Engineer: The starting design is a nanobody set against acylphosphatase, a small enzyme; the target chain may be only one domain of it. Residues are counted straight along each chain, not by an antibody scheme.
Target, acylphosphatase: MLLIINRLTYQQKTSTMKRLHIYVSGIVQGVFFRQSTLTKAKEFGIYGWVKNLRDGGVEIVCEGDEESLKKMAIWCKKGPDGAFVSGIDVQWEDFKNEFKKFQINY
Starting design, nanobody: EVKLVESGGGLVQPGGSLRLSCAASGSIGRIYVAGWYRQTPGKQRDLVADIFDDGDTKYGDSVKGRFTISRDNTKNTVYLQMNSLKPEDTAVYYCYGIASDFTTYWGQGTQVTVSS

The predicted pose of the binder on its target:
């Protein structure tokens, strides 16, 4: 009973954690977007990955507290100095606790 | 309820100028990004310009050097000064803004037509 209560309390606490799936389009490859995203993820304390897409875009999946994820999405609209982000698609998802670090995927 | 209202569109000759305005009606929270997209029939929207809450700006290559985005915080209004207009600039111009809760607001659009 106590372990079940602790698991339910832990699940409720982690259920305030969120998951964000971000697609970035524009002039976003070859401008250090992935490395800059890694730096921002460390700054915001969120975990996940970033990768380049074959269509020229960038894909990010990240998990963390809702406010930190909002900061990441807002930053992705700006991008690093060399980027020109023409569009961003942001999808909120249920937290899966899938990640233990933030990494660049190739 | 928050609405974005564009104004300043119209018909202008090539080489002319127009200034678009985008004003928020109602109580709008902090806006992190505001800007303009444009769309011609049958095409996807193109980003024209962005202004960020730190004052940084970004411009599409086709308008860089001709268009200037600015913000007047006392009027809660974003402006797009369009100089040296070309027929290729003919489009519906939509303002947009991203608020603190990541809600994105769009205007209804204003037509800009560059024709002799």
């Amino acid at each position: 009973m106590l372990l079940i209560i602790n698991r339910l309390t832990y699940q409720q606490k982690t259920s305030t954690m969120k998951r964000l799936h971000i697609y970035v389009s524009g002039i976003v490859q070859g401008v250090f977007f992935r490395q800059s995203t890694l730096t921002k993820a460390k700054e915001f304390g969120i975990y996940g990955w970033v990768k380049n897409l074959r269509d020229g875009g960038v894909e990010i999946v990240c998990e963390g507290d809702e406010e930190s994820l909002k900061k990441m999405a807002i930053w992705c609209k700006k991008g690093p100095d060399g980027a020109f982000v023409s569009g961003i698609d942001v999808q909120w998802e249920d937290f899966k606790n899938e990640f233990k670090k933030f990494q660049i995927n190739y | 309820e928050v609405k974005l209202v564009e104004s300043g569109g119209g018909l202008v000759q090539p080489g002319g100028s127009l200034r678009l305005s985008c004003a928020a009606s109602g109580s709008i929270g902090r806006i992190y990004v505001a800007g303009w997209y444009r769309q011609t029939p049958g095409k996807q929207r193109d980003l024209v310009a962005d202004i960020f809450d730190d004052g940084d700006t970004k411009y599409g290559d086709s308008v860089k050097g001709r268009f200037t985005i600015s913000r007047d915080n006392t009027k809660n209004t974003v402006y797009l000064q369009m100089n040296s207009l070309k027929p290729e600039d003919t489009a519906v111009y939509y303002c947009y803004g991203i608020a603190s809760d990541f809600t994105t607001y769009w205007g209804q659009g204003t037509q800009v037509t560059v024709s002799s």
How does it sit?

Analyst: It covers a patch made of a target helix (Glu67, Lys70, Ala73, Ile74, Lys77, Lys78), neighboring strands (Leu20, Ser86 to Ile88, Val90, Trp92) and the loop residues Phe84 and Val85. The patch mixes positive lysines with a greasy area. In the model, binder Asp50 forms a salt bridge with target Lys77, and binder Asp54 and Asp56 do so with target Lys78. Binder Phe102, in CDR3, lies against target Ala73, Ile74 and Val90. Binder Phe52 and Val33 rest on the lysines, Tyr32 on Ile74, and Lys58 hydrogen-bonds to the target's backbone. The structures are computed, and so is every verdict on whether an edit helps, hurts or leaves binding alone; nothing here is measured.

Engineer: Take the CDR2 first. What does tryptophan in place of Phe52 do?

Analyst: It is computed to be strongly unfavorable, so the starting design remains the baseline. Phe52 lies on target Lys77 and Lys78, and Trp52 still does. Elsewhere, binder Val33 gains contact with Ile74 while binder Lys58 loses its packing on Phe84. These contacts don't account for so large a drop; the extra bulk of tryptophan may fit poorly, but that is only an inference.

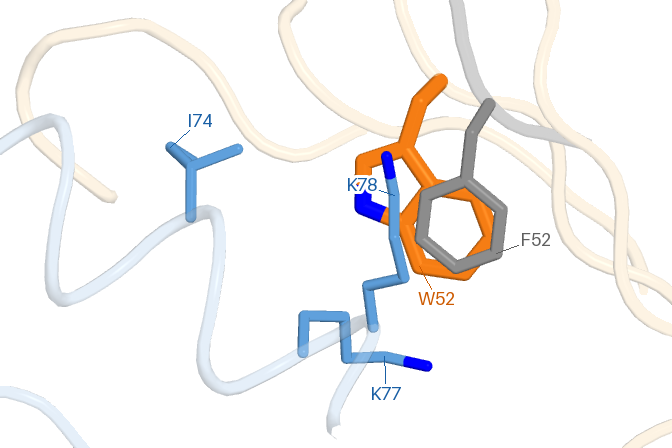
Tryptophan in place of Phe52, with the old side chain in gray, the new one in orange and target residues Ile74, Lys77 and Lys78 in blue. Each close-up shows one of several predicted models, with close polar atoms joined by dashes; a bond that most other predictions lack is treated as absent in the text.

Engineer: Also in CDR2, how about histidine in place of Asp56?

Analyst: The modelled interaction holds about level, and the baseline is kept. Asp56 packs on target Lys78 and pairs with its charge; His56 has no steady contact with the target. Val33 also loses its packing on Lys77. Since the prediction hardly moves, the Asp56 salt bridge probably contributes little, perhaps because Asp54 also pairs with Lys78.

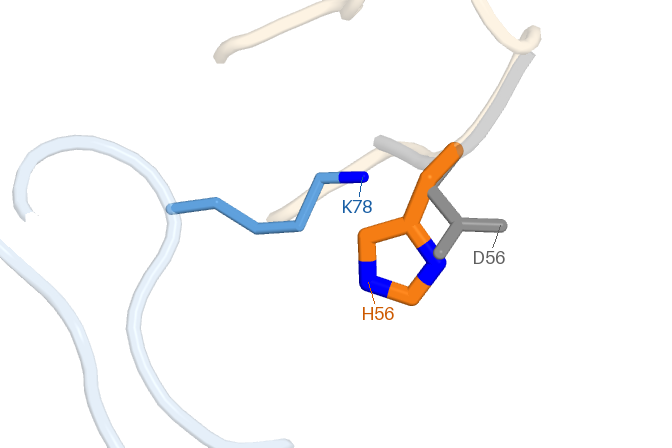
Histidine in place of Asp56, beside target Lys78.

Engineer: Back to position 52, now with isoleucine in place of Phe52.

Analyst: This edit is computed to be unfavorable by a wide margin, and the baseline stands. The variant's placement on the target is too uncertain for its contacts to be read. What is known is what Phe52 does in the baseline: it covers the side chains of Lys77 and Lys78. Isoleucine is smaller and not aromatic, tryptophan is aromatic but larger, and both fare badly, which suggests that phenylalanine's particular size and shape suit this spot.

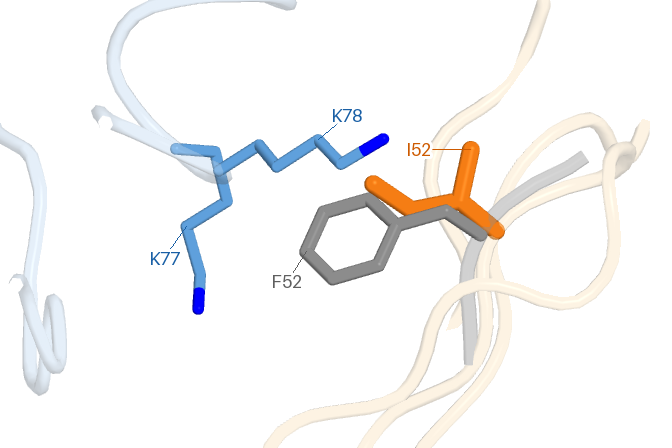
Isoleucine in place of Phe52, laid onto the earlier design's pose, with target Lys77 and Lys78.

Engineer: Now a pair: tryptophan in place of Tyr59, at the end of CDR2, and serine in place of Tyr96, in CDR3.

Analyst: Together they make the modelled interaction weaker, and the baseline doesn't change. Tyr59 has only a marginal contact with target Phe84, and Trp59 has no steady one. Tyr96 hydrogen-bonds to target Lys77, while Ser96 doesn't reach the target steadily. Binder Tyr37 picks up a hydrogen bond to Lys77, but Lys58 comes off Phe84. The lost Tyr96 contact is a plausible cause, since serine is much shorter, but the edits were made together and neither can be blamed alone.

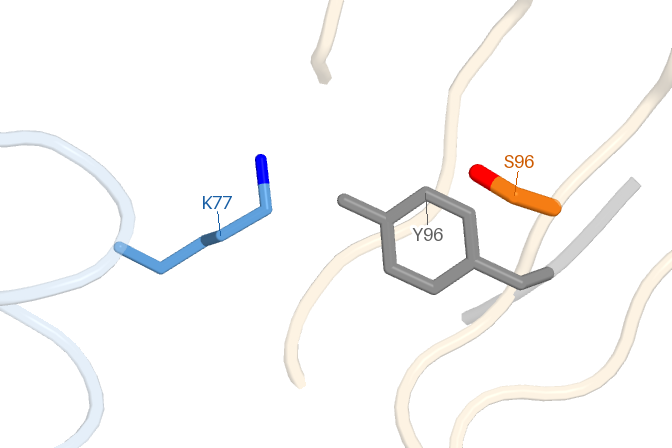
Serine in place of Tyr96, near target Lys77.

Engineer: What about histidine in place of Phe102, in the CDR3?

Analyst: It is computed to be unfavorable, and the baseline carries on. Phe102 sits against target Ala73, Ile74 and Val90. His102 keeps Val90 and adds Ile88 but loses both helix residues, and Val33 lets go of Lys77. Histidine is more polar than phenylalanine, so it is likely a poorer match for this greasy part of the target.

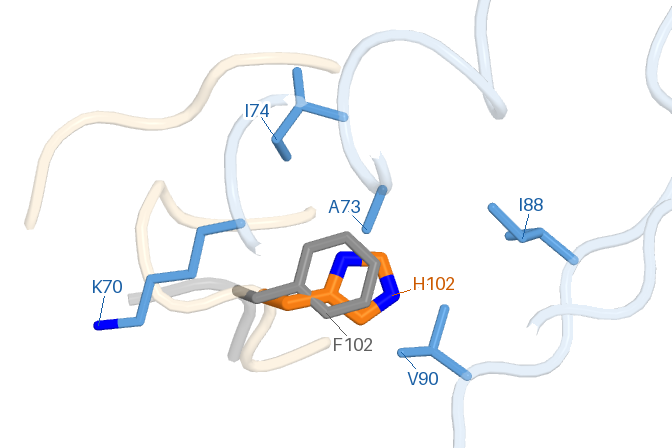
Histidine in place of Phe102, with target Lys70, Ala73, Ile74, Ile88 and Val90.

Engineer: Return to position 56, with asparagine in place of Asp56.

Analyst: No real change is predicted, and the baseline is retained. Asn56 still packs on target Lys78 but, having no charge, gives up the salt bridge. Val33 again loses its contact with Lys77. Histidine and asparagine agree: the negative charge at 56 seems dispensable in this setting.

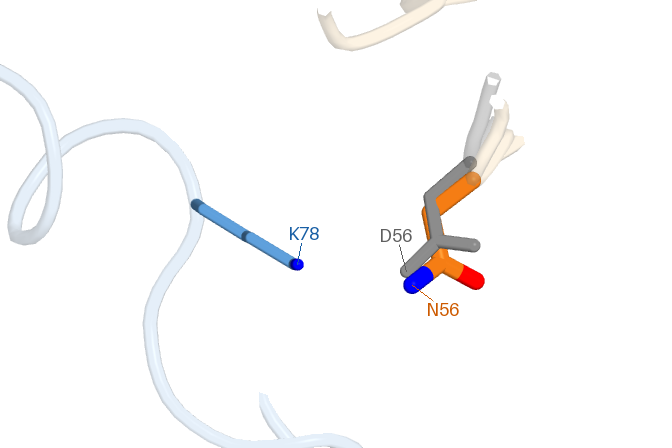
Asparagine in place of Asp56, beside target Lys78.

Engineer: In CDR1, consider glycine in place of Val33.

Analyst: The modelled interaction gets much weaker, so the edit is dropped. Val33 packs on target Lys77 in the baseline. With Gly33 the prediction settles on no reliable pose, so there are no new contacts to compare. Glycine has no side chain to fill the space that valine occupies, which may be part of the reason.

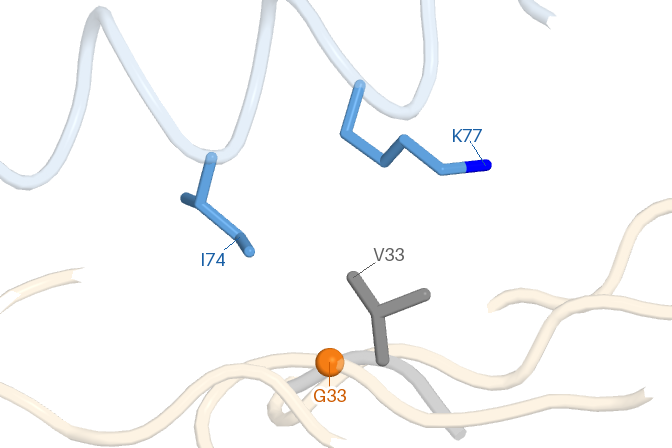
Glycine in place of Val33, with target Ile74 and Lys77.

Engineer: Next, in the CDR3, aspartate in place of Ser100.

Analyst: This one is computed to be favorable, and it becomes the new baseline. The contacts explain little: both Ser100 and Asp100 only graze target Lys70, and Phe102 even loses its packing on Ile74. A negative charge near a positive lysine could help without close contact, though that remains an inference.

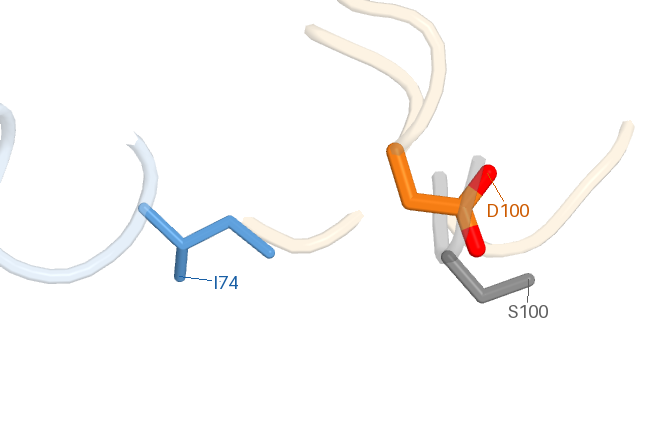
Aspartate in place of Ser100, with target Ile74.

Engineer: With Asp100 in place, what does leucine do in place of Tyr32, in CDR1?

Analyst: It is predicted to be unfavorable, and the baseline with Asp100 stays. In that baseline Tyr32 packs on target Ile74 and Lys77; Leu32 keeps only Ile74. Phe102 gains Leu20, but Lys58 loses its hydrogen bonds to the backbone of Pro80 and Ala83, along with its packing on Phe84. Leucine is smaller than tyrosine, which may explain the lost Lys77 contact; the changes around Lys58 lie beyond the edit itself.

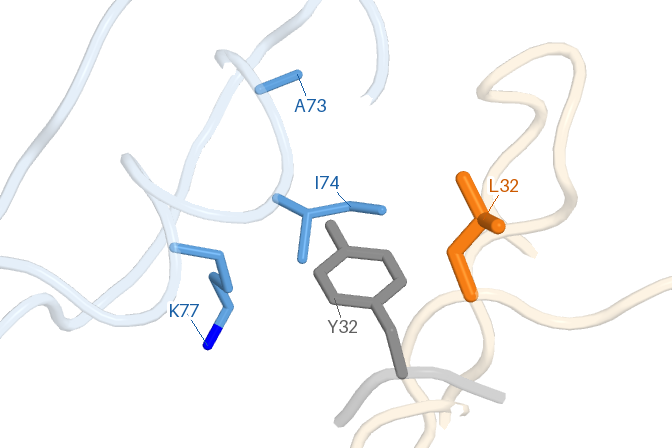
Leucine in place of Tyr32, with target Ala73, Ile74 and Lys77.

Engineer: Position 100 again: asparagine in place of Asp100.

Analyst: The modelled interaction gets weaker, so Asp100 is kept. Asn100 grazes target Lys70 just as Asp100 does. Phe102 regains Ile74, while Lys58 loses its hydrogen bond to the backbone of Pro80. Asparagine is close to aspartate in size but uncharged, so the result fits the idea that the negative charge is what helps here.

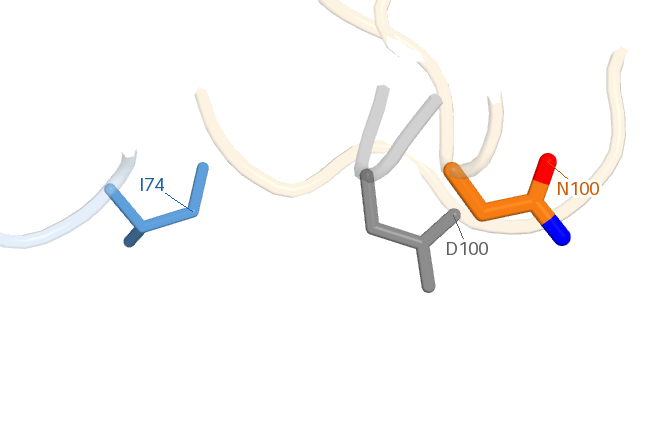
Asparagine in place of Asp100, with target Ile74.

Engineer: Another pair: glutamate in place of Val33 and aspartate in place of Phe102.

Analyst: The two together are computed to be highly unfavorable, and the baseline holds. There, Val33 touches target Lys77 only lightly, whereas Phe102 packs on Lys70, Ala73, Val90 and Trp92. The model gives no trustworthy pose for the pair, so its new contacts are unknown. A charged group is a likely misfit for the greasy surface under Phe102, but this design can't say how much each edit costs.

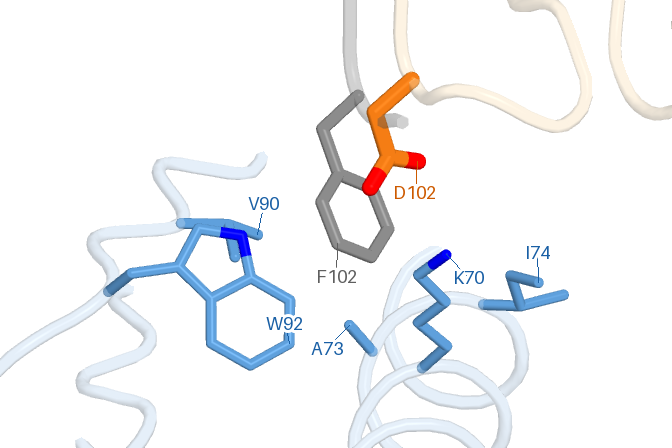
Aspartate in place of Phe102, laid onto the earlier design's pose, with target Lys70, Ala73, Ile74, Val90 and Trp92.

Engineer: Then take aspartate in place of Phe102 by itself.

Analyst: Alone, it still makes the modelled interaction much weaker, and Phe102 remains in the baseline. Again the pose is too uncertain to read. The single edit is enough for a large loss, which supports the view that a charge is unwelcome at 102. Whether glutamate at 33 does any harm of its own stays open.

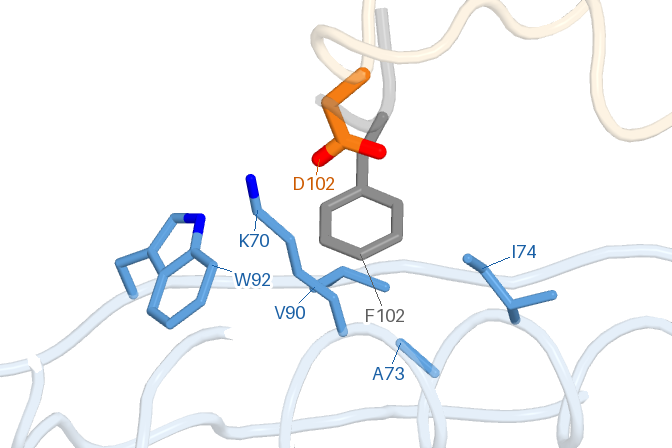
Aspartate alone in place of Phe102, laid onto the earlier design's pose, with target Lys70, Ala73, Ile74, Val90 and Trp92.

Engineer: Same position, now leucine in place of Phe102.

Analyst: It is computed to be favorable, and the baseline now carries Leu102 as well as Asp100. Leu102 keeps target Lys70, Ala73, Val90 and Trp92 and adds Leu20 and Ile74. Around it, Val33 packs on Ile74, Tyr96 packs on Lys77, and the backbone of Asp100 hydrogen-bonds to Lys70. Against that, Lys58 loses its hydrogen bonds to the backbone of Pro80 and Ala83 and its packing on Phe84. Leucine is nonpolar, like the surface it covers, and its wider set of contacts probably outweighs those losses.

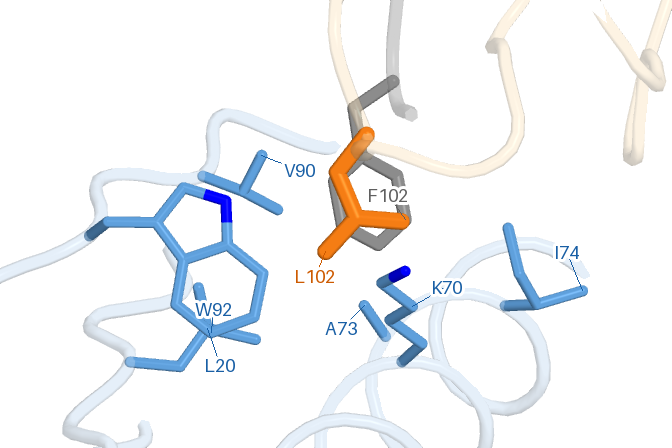
Leucine in place of Phe102, with target Leu20, Lys70, Ala73, Ile74, Val90 and Trp92.

Engineer: On that baseline, try asparagine in place of Val33 with tryptophan in place of Lys58, in CDR2.

Analyst: The pair is predicted to be very unfavorable, and neither edit is kept. In the baseline Val33 packs on target Ile74 and Lys77, while Lys58 packs on Lys78 and hydrogen-bonds to its backbone. The variant has no dependable pose. Asparagine is more polar than valine and tryptophan far bulkier than lysine, so either could be at fault; nothing here separates them.

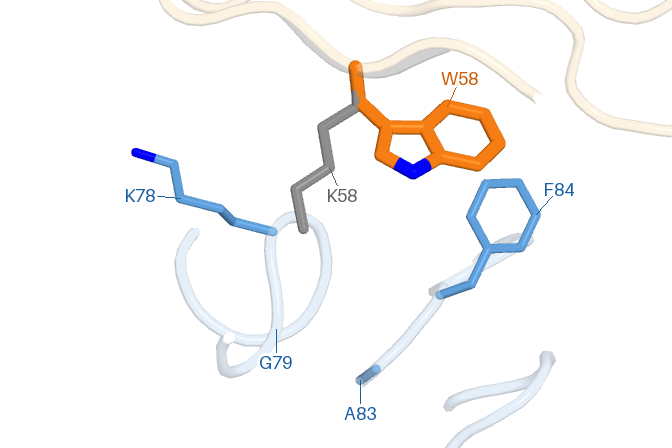
Tryptophan in place of Lys58, laid onto the earlier design's pose, with target Lys78, Gly79, Ala83 and Phe84.

Engineer: Back to the acids in CDR2: valine in place of Asp50.

Analyst: The modelled interaction becomes far weaker, and Asp50 stays. Asp50 forms a salt bridge with target Lys77; Val50 has no steady contact with the target. Tyr96 also loses its hydrogen bond to Lys77, and the backbone of Asp101 loses one to Trp92. Lys58 gains a hydrogen bond to the backbone of Ala83 but stops packing on Lys78. Valine can't pair with a lysine's charge, which is the likely core of the problem.

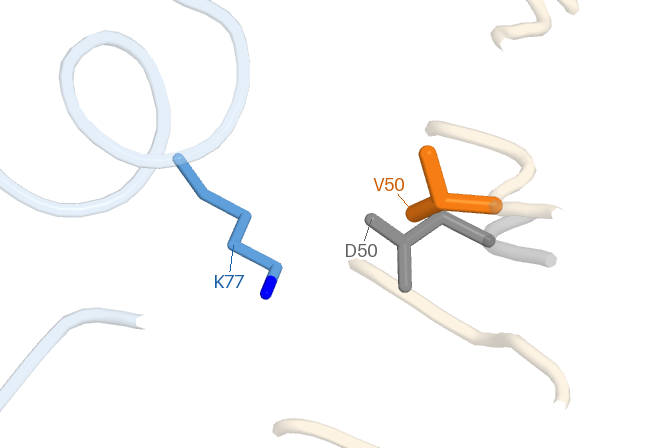
Valine in place of Asp50, with target Lys77.

Engineer: And glutamine in place of Asp50, which is polar but uncharged?

Analyst: That too is computed to be strongly unfavorable, leaving the baseline as it was. Gln50 does hydrogen-bond to target Lys77, in place of the salt bridge. Binder Ile98 gains packing on Lys77 and Lys58 a hydrogen bond to the backbone of Ala83, but Lys58 no longer packs on Lys78, and the backbone hydrogen bonds from Asp100 to Lys70 and from Asp101 to Trp92 are gone. Alongside the valine result, this suggests that the charge at 50 matters, beyond polarity alone.

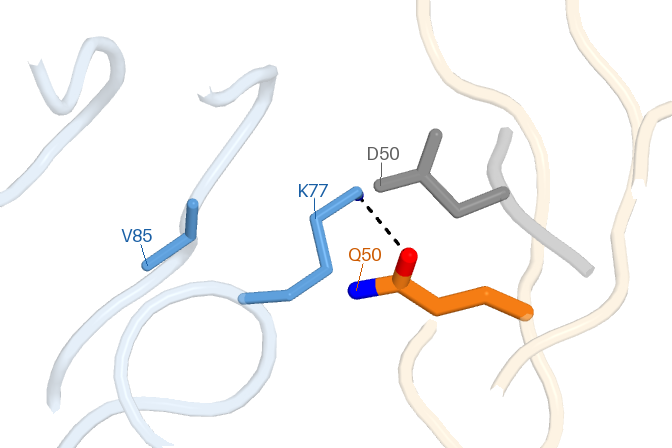
Glutamine in place of Asp50, with target Lys77 and Val85.

Engineer: Once more at 102: asparagine in place of Leu102.

Analyst: It is predicted to be heavily unfavorable, so Leu102 stays. Of the six target residues Leu102 touches, Asn102 keeps only Val90. Val33 leaves Ile74, Lys58 leaves Lys78, and the backbone hydrogen bond from Asp100 to Lys70 disappears. Lys58 does regain Phe84 and a hydrogen bond to the backbone of Ala83, and Ile98 packs on Lys77. Asparagine is polar, so it likely suits this greasy surface badly, as histidine and aspartate seemed to.

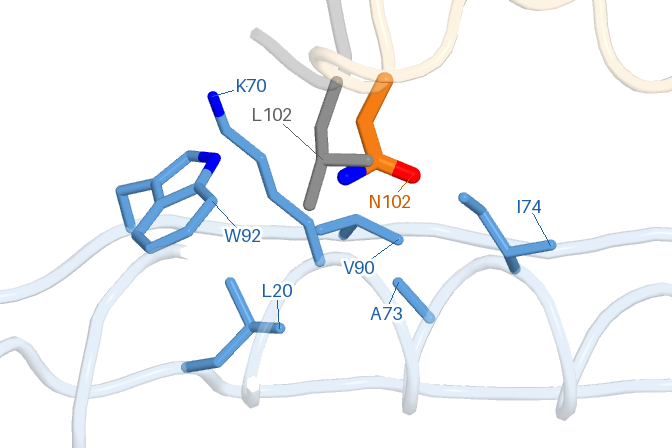
Asparagine in place of Leu102, with target Leu20, Lys70, Ala73, Ile74, Val90 and Trp92.

Engineer: Now leucine in place of Tyr32 together with isoleucine in place of Lys58.

Analyst: The pair is computed to be favorable, and both edits enter the baseline. Leu32 packs on target Ile74, as Tyr32 does. Ile58 still packs on Lys78 but gives up the hydrogen bond to its backbone. Asp100 now forms a salt bridge with Lys70, though it also comes close to Glu67, which has the same charge. The new salt bridge may help, but the contacts don't show which edit brings it about. Leucine at 32 is predicted to hurt when tried alone, but that is with Phe102 rather than Leu102, so the credit can't be divided.

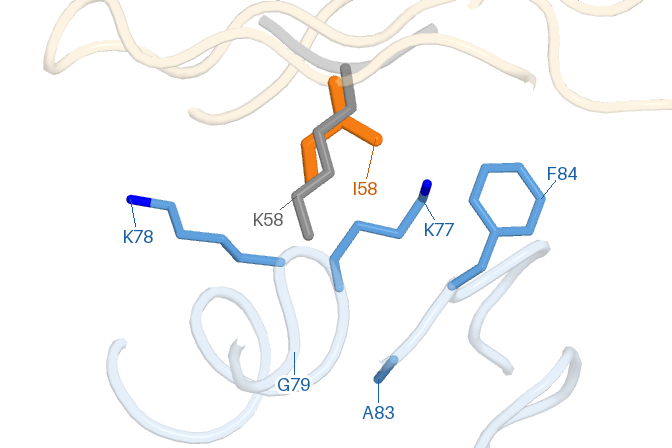
Isoleucine in place of Lys58, with target Lys77, Lys78, Gly79, Ala83 and Phe84.

Engineer: Which design ends up on top?

Analyst: This last baseline does. It carries leucine in place of Tyr32, isoleucine in place of Lys58, aspartate in place of Ser100 and leucine in place of Phe102, and its modelled interaction is much stronger than the starting design's.
Final design: EVKLVESGGGLVQPGGSLRLSCAASGSIGRILVAGWYRQTPGKQRDLVADIFDDGDTIYGDSVKGRFTISRDNTKNTVYLQMNSLKPEDTAVYYCYGIADDLTTYWGQGTQVTVSS

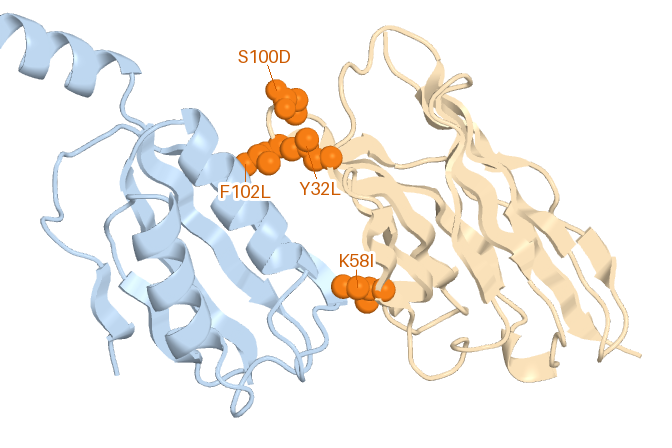
The whole final complex, with the target in pale blue, the binder in pale orange and the side chains that differ from the start as orange spheres.

Engineer: So what does this target want from a binder?

Analyst: The predictions favor matching two surfaces at once: the lysines and the greasy area beside them.

Position 102 faces the greasy area around Ala73, Ile74, Val90 and Trp92. It calls for a nonpolar side chain. Leucine is computed to beat phenylalanine, while histidine, asparagine and aspartate all lose ground, so polar or charged groups are best avoided there.

Position 50 faces Lys77 and favors aspartate; neither valine nor glutamine replaces it. Position 100, near Lys70, also favors aspartate over serine or asparagine, though its contacts explain this only partly. Not every acid counts equally: at 56, histidine and asparagine do about as well as aspartate. Asp54 keeps its salt bridge with Lys78 in the final model, but it was never varied.

Position 52 favors phenylalanine over both the larger tryptophan and the smaller isoleucine. At 33, valine is preferred to glycine; glutamate and asparagine appear there only in failing pairs, so their own effects are unknown.

The rest is less certain. Leucine at 32 and isoleucine at 58 are favorable together, with Leu102 present, but their separate shares are unresolved. Tryptophan at 58 was tried only alongside another edit, as was serine at 96. Keeping Tyr96, which contacts Lys77 in the final model, is the cautious choice. All of this is what the predictions favor, and whether any of these designs binds is still unknown.